Biochemist: The target is the ribonuclease P/MRP protein subunit POP5 from Yarrowia: MVRLKSRYLLFQIVYPTDTLSTSEDAKTRFLKIHRTSDASVVNARNLTQIFKDEMEELHGDLGAGSIMTTLNVKYFSPVTSTGIVRVGRQFLREFWAALTNITDIDNTPVVINVVHVSATIKKCEIAAIERNQQIVRYLQRGGLAVKEEKVDMSDEE

The starting minibinder is: DDDDDEDEEEDEEDKDFILEIAIDVFLYALFLYLKAKKKGSKKAKYILLGAKFNYIFIIIFIKNQ

Predicted starting complex, target first:
Amino acid sequence: MVRLKSRYLLFQIVYPTDTLSTSEDAKTRFLKIHRTSDASVVNARNLTQIFKDEMEELHGDLGAGSIMTTLNVKYFSPVTSTGIVRVGRQFLREFWAALTNITDIDNTPVVINVVHVSATIKKCEIAAIERNQQIVRYLQRGGLAVKEEKVDMSDEE
Amino acid sequence: DDDDDEDEEEDEEDKDFILEIAIDVFLYALFLYLKAKKKGSKKAKYILLGAKFNYIFIIIFIKNQ
């Protein structure tokens, strides 16, 4: 038998707000996207089950036990609402569609943003680090660069 | 430890596979958006945000090839 291949998705849970986000500047909207998750509800274990339930609900026939044993959230940070999930390569299309179909968790509206897809968890970890650096640069460029410089670099040296 | 080298070859073989799926999911998200918009659902703007994220993934993925 050929070795079963896995794929890792770096994902972020975004918490959209309905009425005020269109009147806010880009920086404020961005910070809302990085809202902290409630760890008692949104964690690796619960997300694994939420994702498995959505796969079964959307695709039905994929509920067979061998399919579900390859699906696992390997890491989730509630502080950044960012995680890494493993899925069998043969189910990547169905799984990504299932993520797209998720619109709420525990009656809270969500959007699941897939940031990176790779064959190894190490590449997803690297992608997460690079994304954090890009976010820091974006916030500095969007008007926080002066504040960040004064706090981090100018005061010390 | 040597796994990283073989994984790069697998990622290269995957480029068309991942891109095709990302495009399909983007189109699926647009379908969900249009359906929600026709219903007047307040969730339509959230679904559109998801589609925008997927579009950004596609653009970055192509740029990094």
């Amino acid at each position: 038998m050929v070795r079963l291949k896995s794929r890792y998705l770096l994902f972020q849970i975004v918490y959209p707000t309905d009425t005020l986000s269109t009147s806010e500047d880009a920086k404020t909207r961005f910070l809302k996207i990085h809202r902290t998750s409630d760890a008692s509800v949104v964690n690796a274990r619960n997300l694994t089950q939420i994702f498995k339930d959505e796969m079964e609900e959307l695709h039905g026939d994929l509920g067979a036990g061998s399919i579900m044993t390859t699906l696992n959230v390997k890491y989730f940070s509630p502080v950044t609402s960012t995680g890494i999930v493993r899925v069998g390569r043969q189910f990547l299309r169905e799984f990504w569609a299932a993520l797209t179909n998720i619109t709420d968790i525990d009656n809270t509206p969500v959007v699941i943003n897939v940031v990176h897809v790779s064959a190894t968890i190490k590449k997803c970890e690297i992608a997460a680090i690079e994304r954090n650096q890009q976010i820091v640069r974006y916030l500095q460029r969007g008007g926080l660069a002066v504040k960040e410089e004064k706090v981090d670099m100018s005061d010390e040296e | 430890d040597d796994d990283d080298d073989e994984d790069e070859e697998e990622d290269e073989e995957d480029k068309d596979f991942i891109l095709e799926i990302a495009i399909d999911v983007f189109l699926y998200a647009l379908f969900l958006y249009l359906k929600a918009k026709k219903k007047g659902s307040k969730k339509a703007k959230y679904i559109l945000l998801g589609a925008k994220f997927n579009y950004i993934f596609i653009i970055i993925f192509i740029k990094n090839q």

Structural biologist: All structures and binding changes here are computed predictions, with nothing measured in the lab.

Biochemist: What is the predicted net effect on binding when the starting binder takes E8R, I21H and K43L?

Structural biologist: A large net loss, with no reliable pose. Beforehand, I21 in the binder's first helix rests against the target's L92, R93 and W96, K43 in the second helix forms a salt bridge with target D104, and E8 only grazes target K123. Polar histidine may suit that greasy patch poorly, and leucine cannot pair with a charge, but the effects can't be separated.

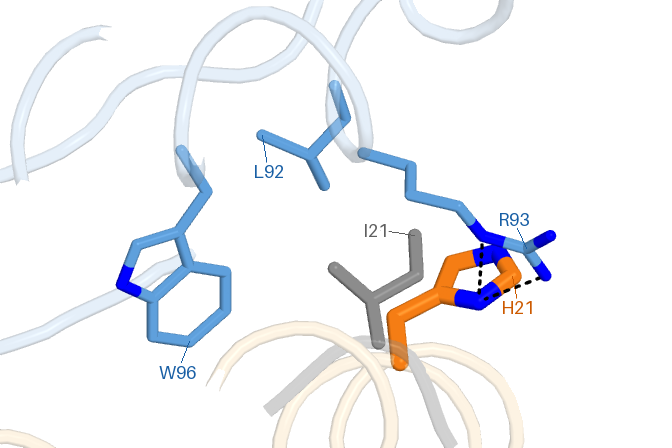
I21H beside target L92, R93 and W96, with the old side chain gray, the new one orange and target residues blue. Throughout, dashed lines are the polar contacts of just the one model drawn; a bond that most other predictions lack is treated as absent in the text.

Biochemist: Do D11S, D24N and F57K hurt or help predicted binding?

Structural biologist: They hurt badly, and the pose shifts. Binder position 11, in the acidic opening loop, loses its hold on target A119 and K123, and position 24 loses its salt bridge to target R93. In the second helix, F57 lies against target W96 and the V114 to V117 strand. Lysine reaches only part of that surface and brings a charge to a largely hydrophobic site.

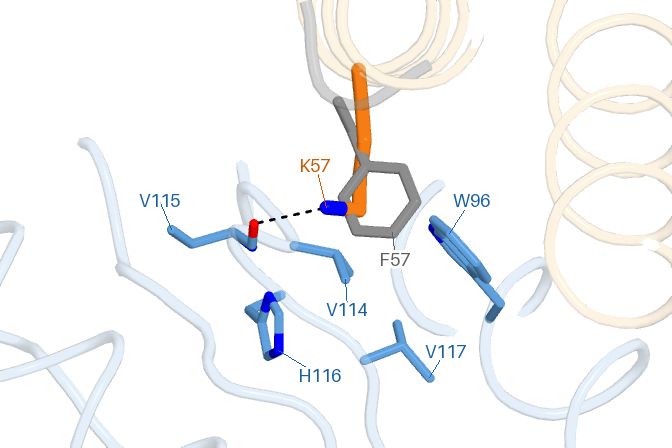
F57K with target W96 and V114 to V117.

Biochemist: Is the computed effect of D4L, Y28L and F57Y on affinity positive, negative or null?

Structural biologist: Strongly negative. Binder Y28 covers target A97 and T100 and hydrogen-bonds to N101, whereas leucine reaches only A97. Tyrosine at 57 loses target V114 and V117, perhaps because its hydroxyl fits poorly. Position 4 makes no lasting contact either way.

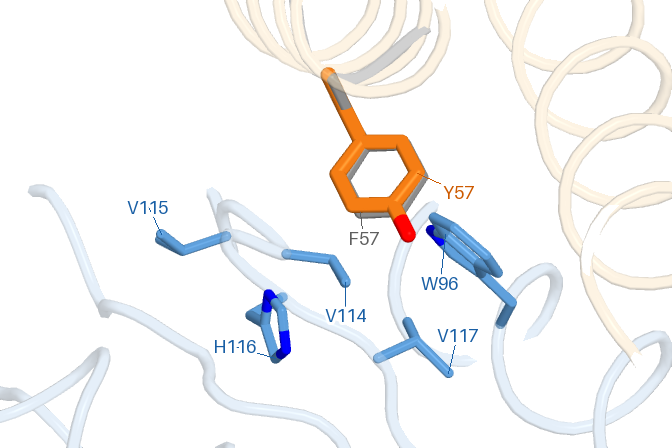
F57Y with target W96 and V114 to V117.

Biochemist: Would you expect E10F, D24Y and V25I to loosen the binder's hold?

Structural biologist: Yes, considerably. Binder position 10 moves from target K5 to V117 and S118, tyrosine at 24 gives up the salt bridge to target R93, and isoleucine at 25 spreads from target W96 onto A97 and T100. The pose shifts and binder A22 leaves W96, so the added bulk may displace the helix.

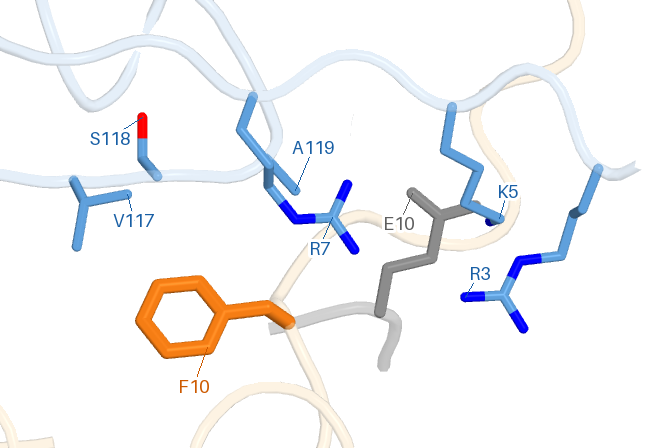
E10F with target K5, V117 and S118 among the residues drawn.

Biochemist: Is predicted binding lost with D7E, E13V and E20Q?

Structural biologist: No, it's about preserved, so the starting binder remains the running best. Position 7 eases away from target T120, position 13 has no stable contact, and position 20 only brushes target R93. These look like peripheral sites.

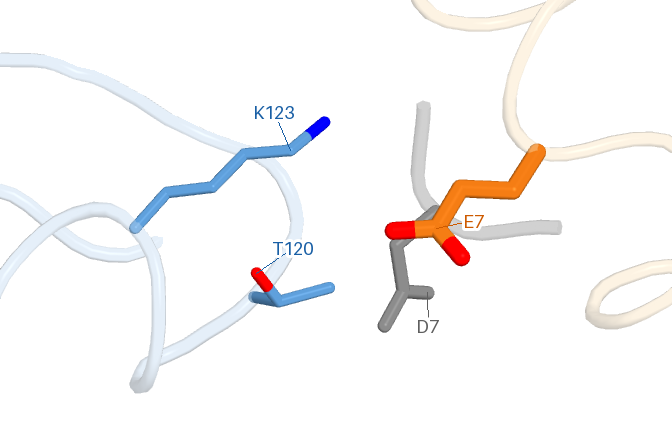
D7E near target T120 and K123.

Biochemist: What net effect is predicted for D11W, L32H and F53Q?

Structural biologist: A net loss in binding. Tryptophan at 11 trades the bonds to target A119 and K123 for contact with S118. Glutamine at 53 keeps target N113 but leaves V14 and V111. Both it and the histidine at 32 gain hydrogen bonds, to target N113 and N101 respectively, which apparently don't compensate.

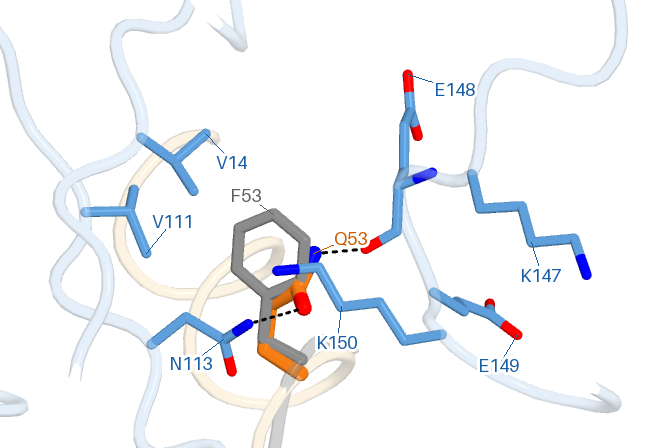
F53Q with target V14, V111 and N113 among the residues drawn.

Biochemist: Should D11F, L32G and K43N hurt or help binding?

Structural biologist: They are predicted to hurt greatly. Phenylalanine at 11 lies on target R7 and V117 in place of the old polar bonds, glycine at 32 hardly reaches target N101, and asparagine at 43 lacks the salt bridge to target D104. Glycine may also weaken the helix. The pose shifts, taking binder I18 off target V117 and binder A22 off W96.

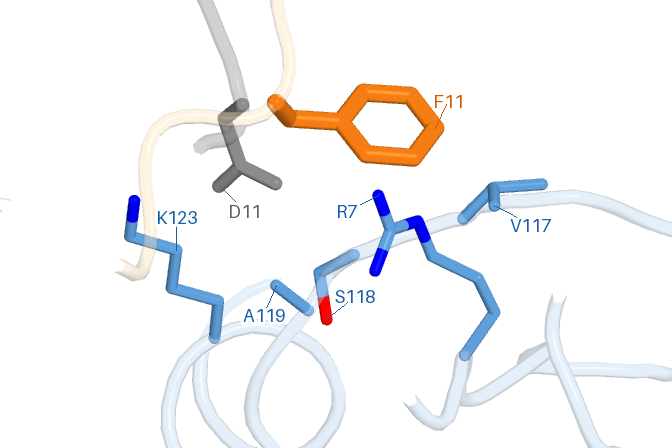
D11F with target R7, V117, S118, A119 and K123.

Biochemist: Is the modelled effect of D14G, L49Y and F53H on affinity positive, negative or null?

Structural biologist: Roughly null, though the pose moves. The binder loses the salt bridges from D14 to target R7 and R89, and histidine at 53 retains only target N113. Tyrosine at 49 keeps target V111 and adds V14 and M153, possibly covering for the missing phenylalanine.

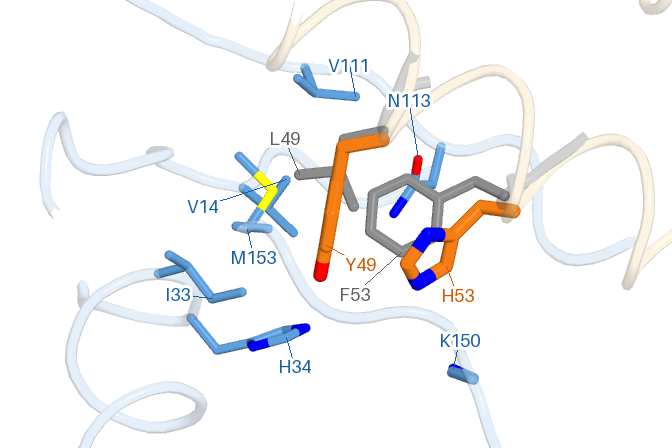
L49Y and F53H with target V14, V111, N113 and M153 among the residues drawn.

Biochemist: Would you expect E10Q and E20K to loosen the hold?

Structural biologist: No, the predicted hold is about unchanged. Binder position 10 leaves target K5, and position 20 loses its faint touch on target R93. Even reversing the charge at 20 is tolerated, presumably because it sits outside the main contact surface.

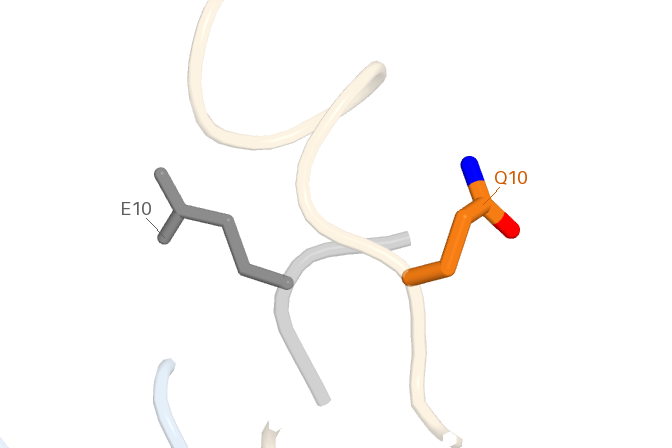
E10Q with the old binder laid onto the new pose and no target residue close enough to draw.

Biochemist: Is binding lost with D4W and E8Y?

Structural biologist: No, it's predicted to stay much the same. Neither ring settles on the target. Binder D11 also loses its bonds to target A119 and K123 at no evident cost, so those bonds alone probably don't explain the earlier losses involving position 11.

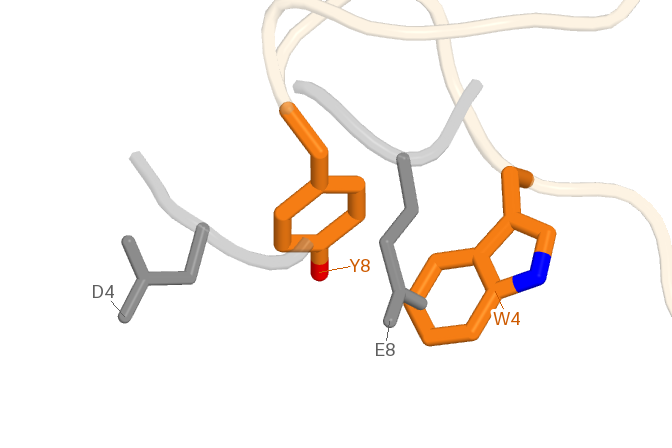
D4W and E8Y with the old binder laid onto the new pose and no target residue near enough to show.

Biochemist: What is the computed net effect of E10D, I21D and V25F?

Structural biologist: A large loss in binding, with no dependable pose to inspect. In the running best, binder E10 touches target K5, while I21 and V25 both meet target W96. A carboxylate and a bulky ring beside that tryptophan are plausible culprits, though that is inference.

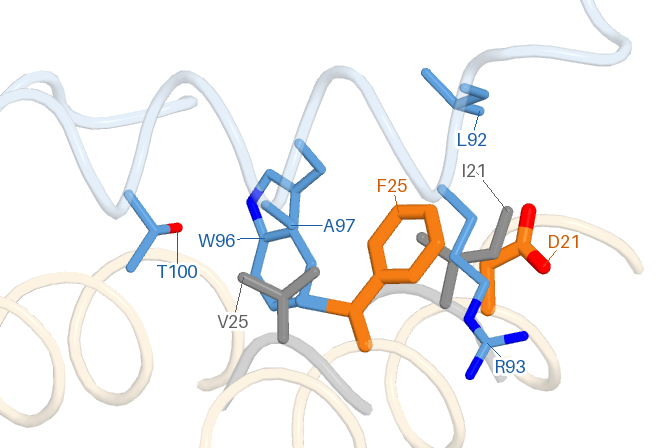
V25F and I21D with target L92, R93, W96, A97 and T100.

Biochemist: Do F17E, F53L and I56E hurt or help predicted binding?

Structural biologist: They help, and this design becomes the running best. Binder F17 lies against target R89 and L92, and glutamate there forms a salt bridge with R89 instead. Position 56, previously without a steady partner, pairs with target R29. Leucine at 53 touches only target N113. Matching the arginines with acids is a likely benefit, but the pose shifts and no substitution can take sole credit.

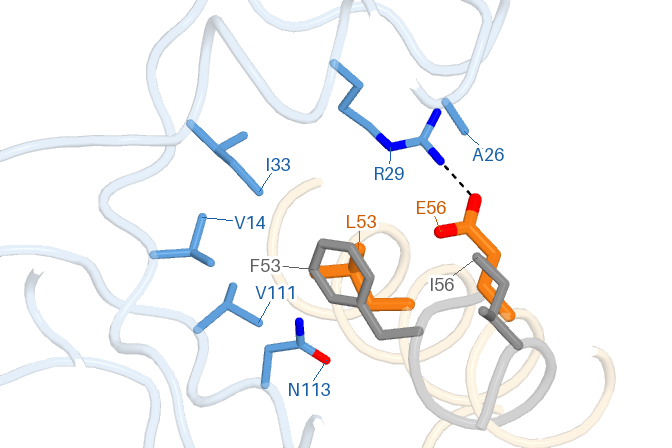
F53L and I56E with target V14, R29, V111 and N113 among the residues drawn.

Biochemist: On that new background, is the predicted effect of L53E and F57L positive, negative or null?

Structural biologist: Sharply negative. Glutamate at 53 stays on target N113 and adds a salt bridge to R131, but leucine at 57 loses target V117 and the pose shifts. Every replacement for binder F57 so far gives up that valine, suggesting that phenylalanine's shape matters as well as its hydrophobicity.

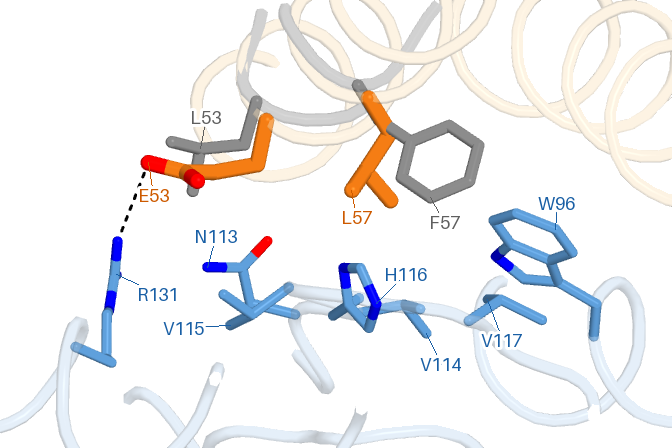
F57L and L53E with target W96, N113 to V117 and R131, the old binder laid onto the new pose.

Biochemist: Would you expect V25A and G50S to loosen the hold?

Structural biologist: No, they tighten it in the prediction, and both are carried into the running best. Alanine at 25 still touches target W96, and a small residue may seat the helix better, consistent with the losses involving isoleucine and phenylalanine. Serine at 50 skims target V111, as glycine does, and also T100. Elsewhere, binder D4 engages target Y8 and R86 while binder D11 leaves target K5 and R7, so the source of the gain is uncertain.

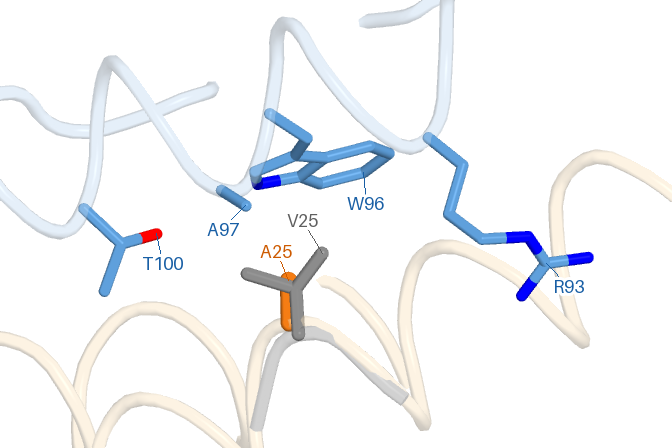
V25A with target R93, W96, A97 and T100.

Biochemist: Is predicted binding lost with I21Q, K42E and N54S?

Structural biologist: Yes, it declines. Glutamine at 21 hydrogen-bonds to the backbone of target R89 but leaves W96, and serine at 54 loses the asparagine's hydrogen bond to that same tryptophan. Position 42 gives up only a faint touch on target D18. The pose shifts, and the weaker grip on W96 seems the likeliest cause.

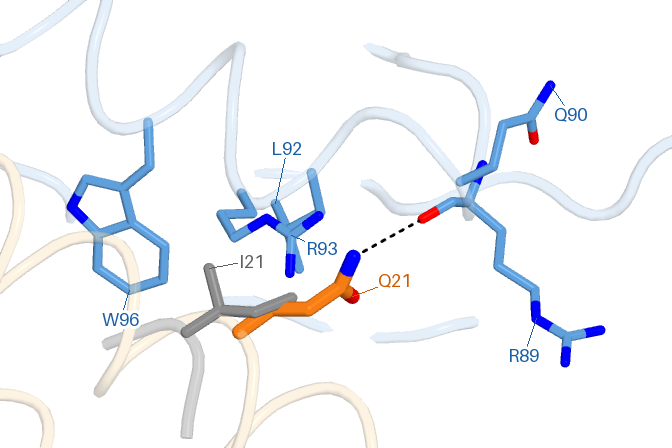
I21Q with target R89, Q90, L92, R93 and W96.

Biochemist: What net effect is predicted for E9Y, I18M and L48H?

Structural biologist: A large net loss in binding. Binder position 9 moves from target K123 to the backbone of V117, and position 48 comes off target T22. Methionine at 18 keeps V117 and adds target L92 and W96. Binder D4 also loses target Y8 and K74, but the contacts don't clearly explain so large a drop.

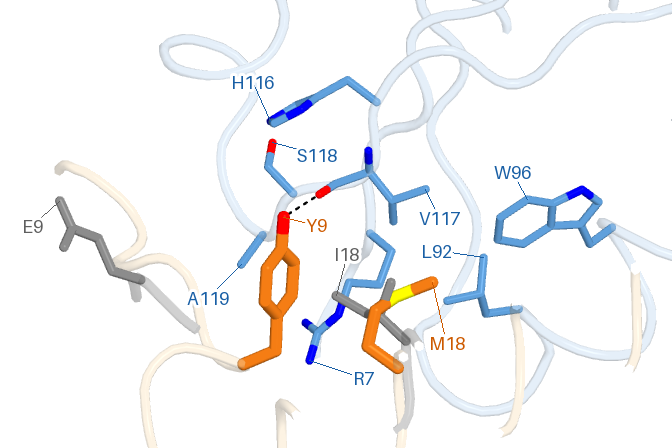
I18M and E9Y with target L92, W96 and V117 among the residues drawn.

Biochemist: Do D2E and Y28F hurt or help predicted binding?

Structural biologist: Neither, so the running best stands. Position 2 loses a marginal contact with target R3. Phenylalanine at 28 forfeits the hydrogen bond to target N101 but keeps A97 and T100 and adds L58. Set against the design with leucine there, this suggests the ring matters more than the hydroxyl.

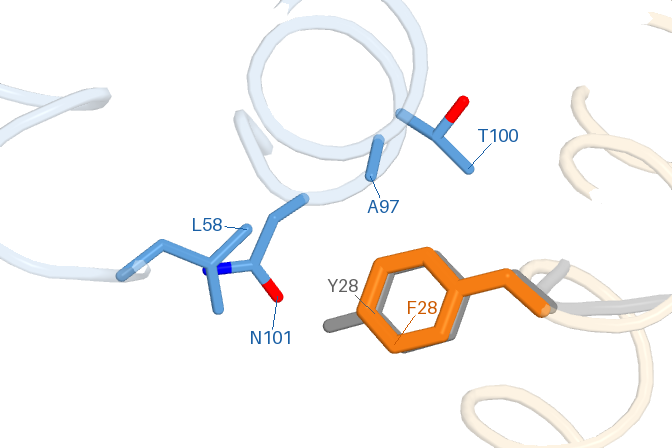
Y28F with target L58, A97, T100 and N101.

Biochemist: Which design is best overall?

Structural biologist: The one carrying F17E, V25A, G50S, F53L and I56E. It has a confidently modelled interface and is predicted to bind far better than the start: DDDDDEDEEEDEEDKDEILEIAIDAFLYALFLYLKAKKKGSKKAKYILLSAKLNYEFIIIFIKNQ

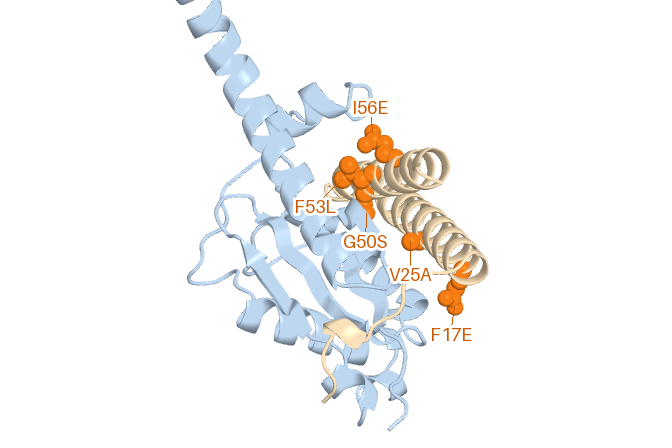
The final complex, with the target pale blue, the binder pale orange and side chains that differ from the start as orange spheres.

Biochemist: What does this target want from a binder?

Structural biologist: The predictions favor a close fit around target W96 and the neighboring V114 to V117 strand. On the binder, that means phenylalanine at 57, isoleucine at 18 and 21, a small residue at 25 and asparagine at 54 for a hydrogen bond. An aromatic ring at 28 covers target A97 and T100.

Around that core, they favor acids facing the target's arginines: binder E17 at R89, D24 at R93 and E56 at R29. The acidic opening loop also meets basic residues, but its contacts change readily and it tolerates several substitutions.

They disfavor polar residues at 21, extra bulk at 25, and replacing F57 or the acid at 24. Changes at 11, 32 and 43 also appear only in poorer designs. Since the substitutions come in groups, each of these preferences is an inference.